The target is an HPt domain-containing protein from Planctomycetaceae, possibly one domain of a longer chain. The binder is a nanobody of 121 residues.

Target sequence: MQPVRSEYASDPDYEELIADFVAVMPERISELELVLGQRAHDELKRKAHQLKGAGGGYGFPELSLLAAQVESACRENRTDDILELTAELISYLRRISV

Starting nanobody: EVQLVESGGGTVQPGGSLRLSCEVSGTIVRIIGLGWDRQAPGKQRELVATINSLGEINYADSVKGRFAISRDKDKNTVYLEMNNLKPEDTAVYYCDVIMNGNGDGWLRLSWGQGTQVTVSS

Predicted starting complex, target first:
């Protein structure tokens, strides 16, 4: 599993921000799993929306793309896609590193 | 591999009660959610009730106040108490589980074979 580093990894002004972002990823993953376990797709949509907004700001544009796909599947009630896309998002979040 | 075995289905009169059970067994898995779906003839499968790893529960509007989901964490067993049953509750009821399997955060939804519930006079 290849780690994913921020596009801003070399910018010292971003060093602490990126480290803080990476440190909360296990908690964000747990939150996604809890919501998915309830099949609470409106909540899943909201959490994906937040990750989509954060991705670009922390230098993870692929995070924003994956999160947008989960949000879209939830919005459109594409139930089969929700499980697969959320698994891909979680897998990506596990790869995020400093 | 995971096995889900439902039991407790049957035929009851309107207003009757049934208790469904589902045992989840097999390969090591991390369960993130358990639930019950149902499918009536000619209809789409619909969610009935779910319970996640923290015990947070979600019910379909059509069963709120009549059905109760619960879990025995020691045995990975989930139950559905069904009260005040109506003819529209007639369906095959499936136990389901969402697990983290196959490494790398793969998620898998699995269903059992189903158990028939029939509500008729």
């Amino acid at each position: 599993m290849q780690p994913v580093r921020s596009e801003y990894a070399s910018d010292p002004d971003y060093e602490e921000l990126i480290a803080d972002f990476v440190a909360v990823m296990p908690e964000r993953i747990s939150e996604l799993e809890l919501v998915l376990g309830q099949r609470a797709h409106d909540e899943l949509k909201r959490k994906a929306h937040q990750l989509k907004g954060a991705g670009g700001g922390y230098g993870f544009p692929e995070l924003s793309l994956l999160a947008a796909q989960v949000e879209s599947a939830c919005r459109e009630n594409r139930t089969d896609d929700i499980l697969e896309l959320t698994a891909e998002l979680i897998s990506y979040l596990r790869r995020i590193s400093v | 591999e995971v096995q889900l075995v439902e039991s407790g289905g049957g035929t009851v009169q309107p207003g009757g009660s049934l208790r469904l059970s589902c045992e989840v067994s097999g390969t090591i898995v991390r369960i993130i959610g358990l639930g019950w779906d149902r499918q009536a003839p000619g209809k789409q499968r619909e969610l009935v009730a779910t319970i996640n790893s923290l015990g947070e529960i979600n019910y379909a509007d059509s069963v709120k106040g009549r059905f109760a989901i619960s879990r025995d964490k020691d045995k990975n067993t989930v139950y559905l108490e069904m009260n005040n049953l109506k003819p529209e509750d007639t369906a095959v009821y499936y136990c389901d589980v969402i697990m983290n399997g196959n490494g790398d955060g793969w998620l898998r939804l699995s269903w059992g074979q189903g158990t028939q519930v029939t509500v008729s006079s």

The site on the target is mostly helical, taking in Glu33, Leu34, Leu36, Gly37 and Gln38, a loop residue, Arg39, and farther along the chain Leu83, Ala87, Ile90 and Arg94. Numbering runs sequentially along each chain and follows no antibody scheme.

Every structure and binding change here is computed, and none is confirmed by measurement. Each mutant carries replacements in the nanobody and is compared with the baseline, the best design up to that point.

## Mutant 1: position 34

For leucine 34 to methionine, we'd expect binding about on par with the baseline's. Both side chains in this CDR1 position only graze the target's Gly37 and Arg39, so the swap probably has little to act on. The baseline stays.

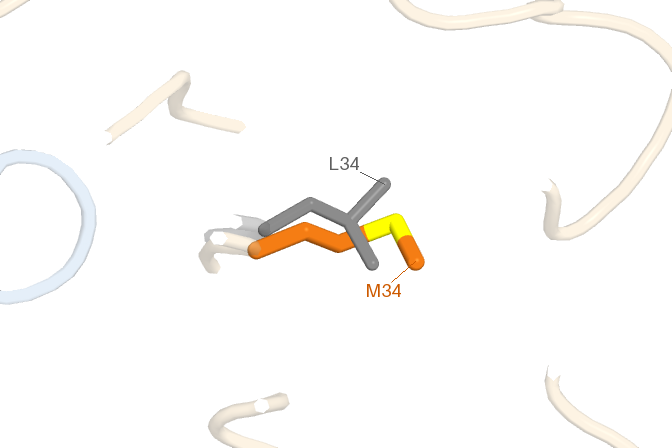
Leucine 34 to methionine, with the old side chain gray and the new one orange; target residues, blue in these close-ups, are too distant to appear here. These views use one predicted model apiece and draw its polar contacts as dashes; the discussion ignores those that don't recur across predictions.

## Mutant 2: CDR2 and CDR3

Together, asparagine 52 to glutamine, serine 53 to proline, isoleucine 98 to threonine and asparagine 100 to aspartate severely impair predicted binding. No reliable pose emerges, so only the old contacts can guide us.

The binder's Asn52 hydrogen-bonds to the backbone of target Leu34, and its Ile98 rests against target Leu36, Arg39 and Leu83. A longer amide and a smaller, more polar threonine could disturb both spots.

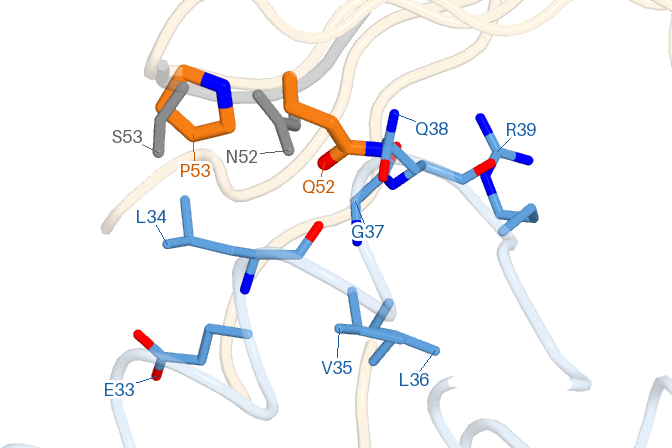
Asparagine 52 to glutamine and serine 53 to proline, overlaid on the baseline pose near target Leu34, Gly37 and Gln38.

## Mutant 3: four CDR3 positions

What isoleucine 98 to arginine, asparagine 100 to aspartate, leucine 107 to isoleucine and leucine 109 to arginine do, basically, is cut predicted binding sharply. The model cannot place this mutant with confidence. The binder's Ile98 and Leu109 both lie near target Arg39, so two new arginines there may meet charge repulsion.

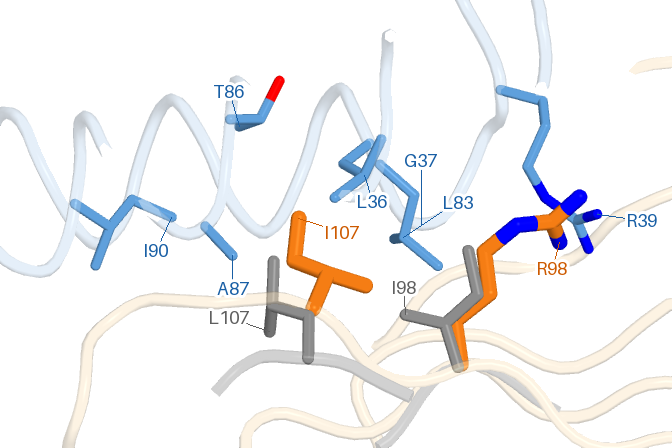
Leucine 107 to isoleucine and isoleucine 98 to arginine, overlaid on the baseline pose near target Leu36, Arg39, Leu83 and Ala87.

## Mutant 4: CDR1 and CDR2

For isoleucine 32 to valine, leucine 34 to tryptophan, leucine 54 to tryptophan and asparagine 58 to tyrosine, the predicted direction of binding is steeply downward. The pose is uncertain. In the baseline, binder Ile32 leans on target Glu33, binder Leu54 on target Leu34, and binder Asn58 bonds to the backbone of target Gln38. Three new aromatic side chains may crowd that arrangement.

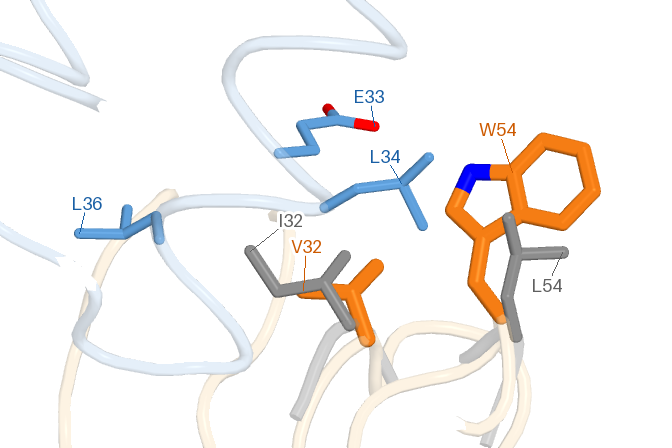
Isoleucine 32 to valine and leucine 54 to tryptophan, overlaid on the baseline pose near target Glu33, Leu34 and Leu36.

## Mutant 5: position 109

With leucine 109 to glutamine applied, predicted binding is enhanced, and this becomes the baseline. Old and new CDR3 side chains alike only brush target Arg39 and Leu83. However, the binder's framework Asp37 gains a salt bridge to that arginine. A polar neighbor may suit this charged pair better than leucine does.

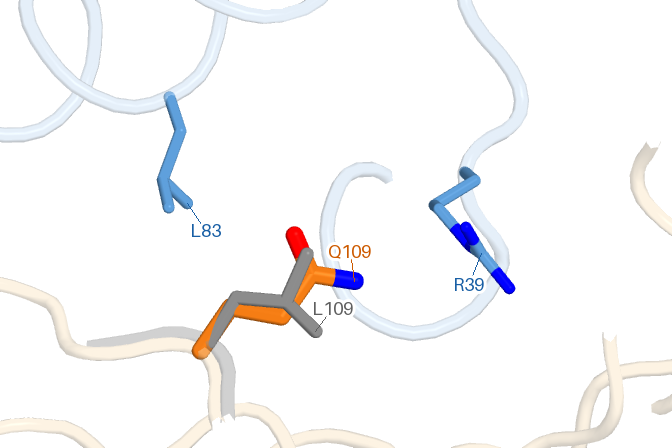
Leucine 109 to glutamine beside target Arg39 and Leu83.

## Mutant 6: positions 29 and 100

With valine 29 to tyrosine and asparagine 100 to tyrosine, computed affinity rises above the baseline's, and both are carried forward. CDR1 position 29 makes no lasting target contact before or after.

In CDR3, the binder's Asn100 hydrogen-bonds to target Glu33, whereas Tyr100 bonds to both Glu33 and Arg94 and also lies against Glu33. A tyrosine hydroxyl can donate and accept hydrogen bonds, which suits an acid and a base side by side. That is the likelier source of the gain, though neither replacement is tested alone.

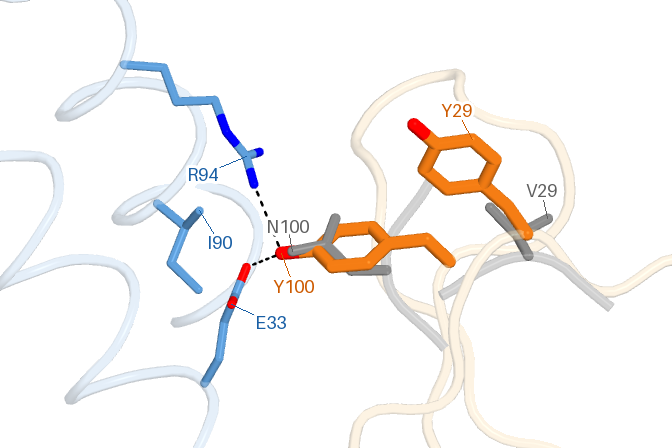
Asparagine 100 to tyrosine and valine 29 to tyrosine, with target Glu33, Ile90 and Arg94.

## Mutant 7: CDR2 and position 96

For asparagine 52 to glutamine, serine 53 to alanine, leucine 54 to tryptophan and aspartate 96 to serine, we'd expect much weaker binding. The binder's Gln52 keeps the bond to target Leu34 but no longer rests on Gln38, and binder Thr50 loses its bond to that glutamine's backbone. Binder Ser96 offers target Arg39 a hydrogen bond in place of a salt bridge. A looser hold on the target's Gln38 may contribute to the drop.

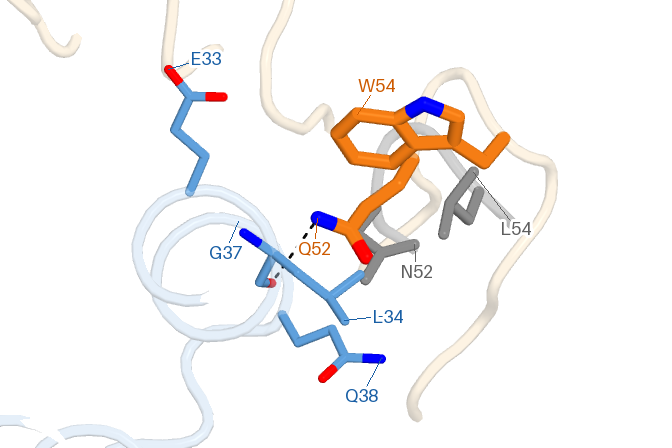
Asparagine 52 to glutamine and leucine 54 to tryptophan beside target Leu34, Gly37 and Gln38.

## Mutant 8: position 30 and CDR2

Introducing arginine 30 to tyrosine, asparagine 52 to phenylalanine, glutamate 56 to alanine and isoleucine 57 to leucine greatly impairs predicted binding. There is no trustworthy pose. The set removes the salt bridge from binder Arg30 to target Glu33 and alters three residues that meet target Gln38, so the blame could lie in several places.

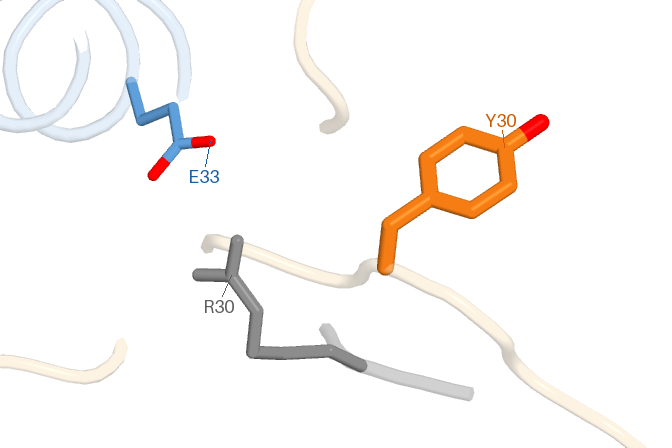
Arginine 30 to tyrosine, overlaid on the baseline pose near target Glu33.

## Mutant 9: positions 50 and 100

What threonine 50 to isoleucine and tyrosine 100 to aspartate do is reduce predicted binding by a wide margin. In CDR2, Ile50 still touches target Gln38 but has no hydroxyl to bond to its backbone. The binder's Asp100 forms a salt bridge with target Arg94, yet puts negative charge beside target Glu33. Pairing with one member of a charged pair can mean repelling the other.

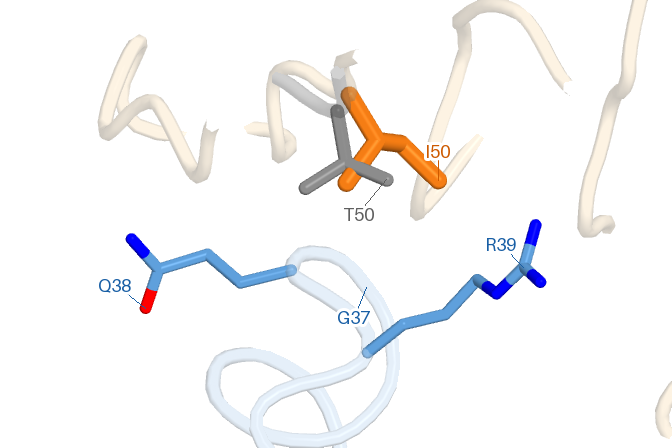
Threonine 50 to isoleucine beside target Gly37, Gln38 and Arg39.

## Mutant 10: all three CDRs

For glycine 33 to serine, asparagine 52 to leucine, isoleucine 57 to arginine and leucine 107 to isoleucine, predicted binding moves downward. The binder's Ser33, Leu52 and Ile107 each add packing. But its positions 50, 52 and 57 all lose hydrogen bonds, to target Leu34 or Gln38, and the extra contact apparently fails to compensate.

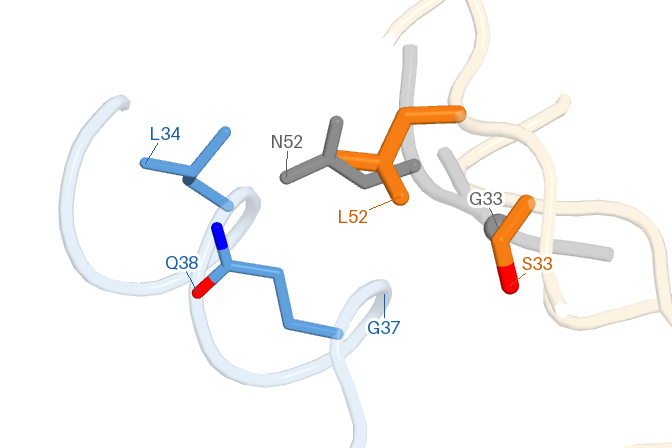
Asparagine 52 to leucine and glycine 33 to serine beside target Leu34, Gly37 and Gln38.

## Mutant 11: position 58 and CDR3

With asparagine 58 to aspartate, tyrosine 100 to phenylalanine, leucine 107 to glycine and arginine 108 to tyrosine applied, predicted binding is greatly reduced. The binder's Phe100 reaches target Leu36, Leu83, Ala87 and Ile90, but without a hydroxyl it bonds to neither Glu33 nor Arg94.

Binder Gly107 gives up its packing on target Ala87. Binder positions 50 and 58 also lose their bonds to the backbone of target Gln38, where aspartate lacks the donor that asparagine supplies.

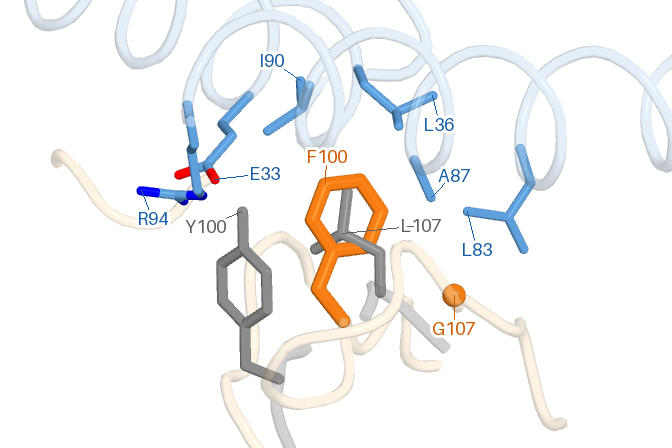
Tyrosine 100 to phenylalanine and leucine 107 to glycine among target Glu33, Leu36, Leu83, Ala87, Ile90 and Arg94.

## Mutant 12: positions 54 and 98

With leucine 54 to tyrosine and isoleucine 98 to tyrosine, computed affinity falls below the baseline's. The binder's Tyr54 still meets target Leu34, and its Tyr98 keeps target Leu36 and Arg39 while adding Leu83. These contacts don't explain the decline.

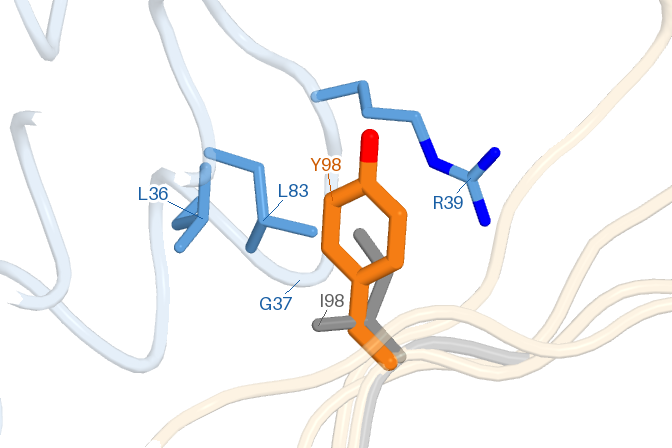
Isoleucine 98 to tyrosine beside target Leu36, Arg39 and Leu83.

## Mutant 13: along CDR3

For aspartate 96 to asparagine, asparagine 102 to isoleucine, tryptophan 106 to lysine and leucine 107 to isoleucine, we'd expect stronger binding, and all four join the baseline.

The binder's Ile107 spans target Leu36 and Ala87, where leucine meets only the alanine. Binder Asn96 trades a salt bridge with target Arg39 for a hydrogen bond, while framework Asp37 keeps its own bridge. Binder Lys106 sheds tryptophan's packing on target Ala87 and Glu88, and position 102 stays clear of the target.

The contacts point to no clear cause. Ile107 also appears in mutants 3 and 10, so it is no guarantee of improvement.

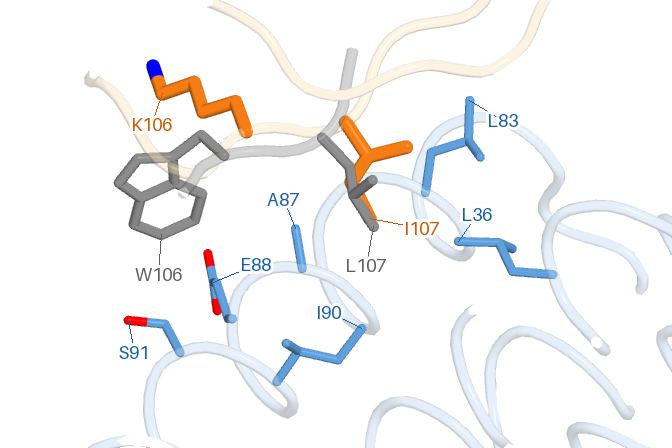
Leucine 107 to isoleucine and tryptophan 106 to lysine near target Leu36, Ala87 and Glu88.

## Mutant 14: position 30 and CDR3

Introducing arginine 30 to tyrosine, isoleucine 98 to glutamate, isoleucine 107 to arginine and arginine 108 to isoleucine badly impairs predicted binding. No dependable pose is found. Besides removing the bridge to target Glu33, the set charges two binder positions that face the target's nonpolar Leu36, Leu83 and Ala87, where shedding water is probably costly.

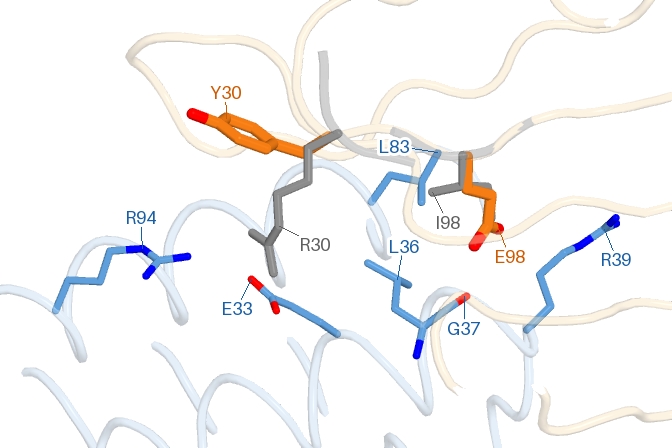
Arginine 30 to tyrosine and isoleucine 98 to glutamate, overlaid on the baseline pose near target Glu33, Arg39 and Leu83.

## Mutant 15: positions 30 and 51

What arginine 30 to phenylalanine and isoleucine 51 to tryptophan do is lower predicted binding. The binder's Phe30 avoids arginine's like-charge encounter with target Arg94 but forfeits the salt bridge to Glu33. Binder Trp51 hardly reaches the target, yet binder Thr50 shifts its bond from target Gln38 to Gly37, and binder Ile57 loses its bond to Gln38. The bulky ring may be nudging CDR2 aside.

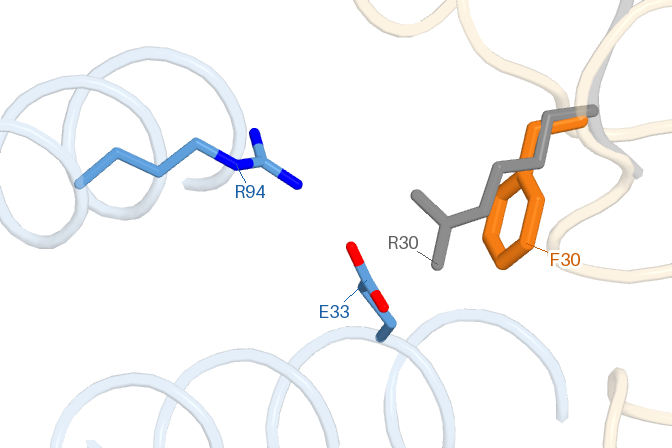
Arginine 30 to phenylalanine beside target Glu33 and Arg94.

## Mutant 16: positions 52, 53, 98 and 105

For asparagine 52 to methionine, serine 53 to asparagine, isoleucine 98 to proline and glycine 105 to valine, predicted binding heads sharply downward. The pose is unresolved. Methionine cannot reproduce the amide's bond to target Leu34, and proline and valine may restrict the shape of CDR3.

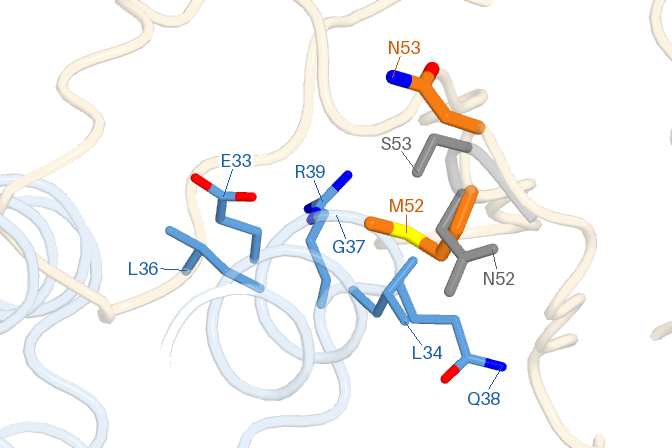
Asparagine 52 to methionine and serine 53 to asparagine, overlaid on the baseline pose near target Leu34, Gly37 and Gln38.

## What this target wants

The best design is mutant 13, which also carries the replacements from mutants 5 and 6. Its interface is modelled with confidence, and it is predicted to bind far better than the starting nanobody.

Final sequence: EVQLVESGGGTVQPGGSLRLSCEVSGTIYRIIGLGWDRQAPGKQRELVATINSLGEINYADSVKGRFAISRDKDKNTVYLEMNNLKPEDTAVYYCNVIMYGIGDGKIRQSWGQGTQVTVSS

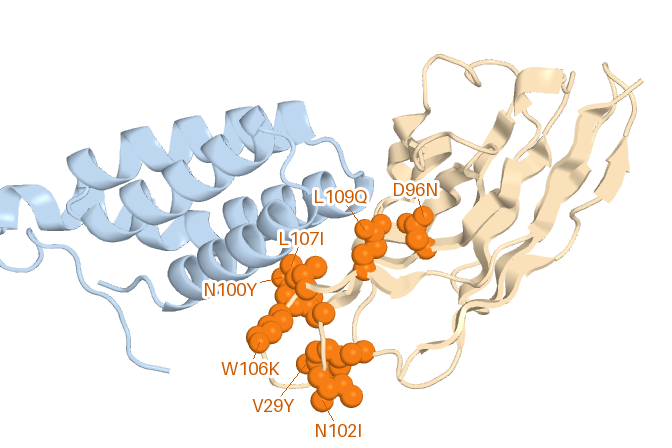
The final complex, with the target pale blue, the binder pale orange and side chains changed from the start as orange spheres.

Most replacements come in groups, so preferences at single positions are inferences. The predictions favor small polar residues in CDR2, with the binder's Thr50, Asn52 and Asn58 bonding to the target backbone at Leu34 and Gln38.

Around target Arg39, they favor the binder's acidic Asp37 with neutral, polar Asn96 and Gln109. At target Glu33 and Arg94, they favor binder Arg30 for its salt bridge and Tyr100 for a hydroxyl that can serve both charges. Against target Leu36, Leu83 and Ala87, they favor medium-sized aliphatic side chains, such as the binder's Ile32, Ile98 and Ile107.

The predictions disfavor designs with aspartate at binder position 100, charges at 98 or 107, or new aromatic bulk in CDR2. On this target, extra packing does not appear to repay lost hydrogen bonds.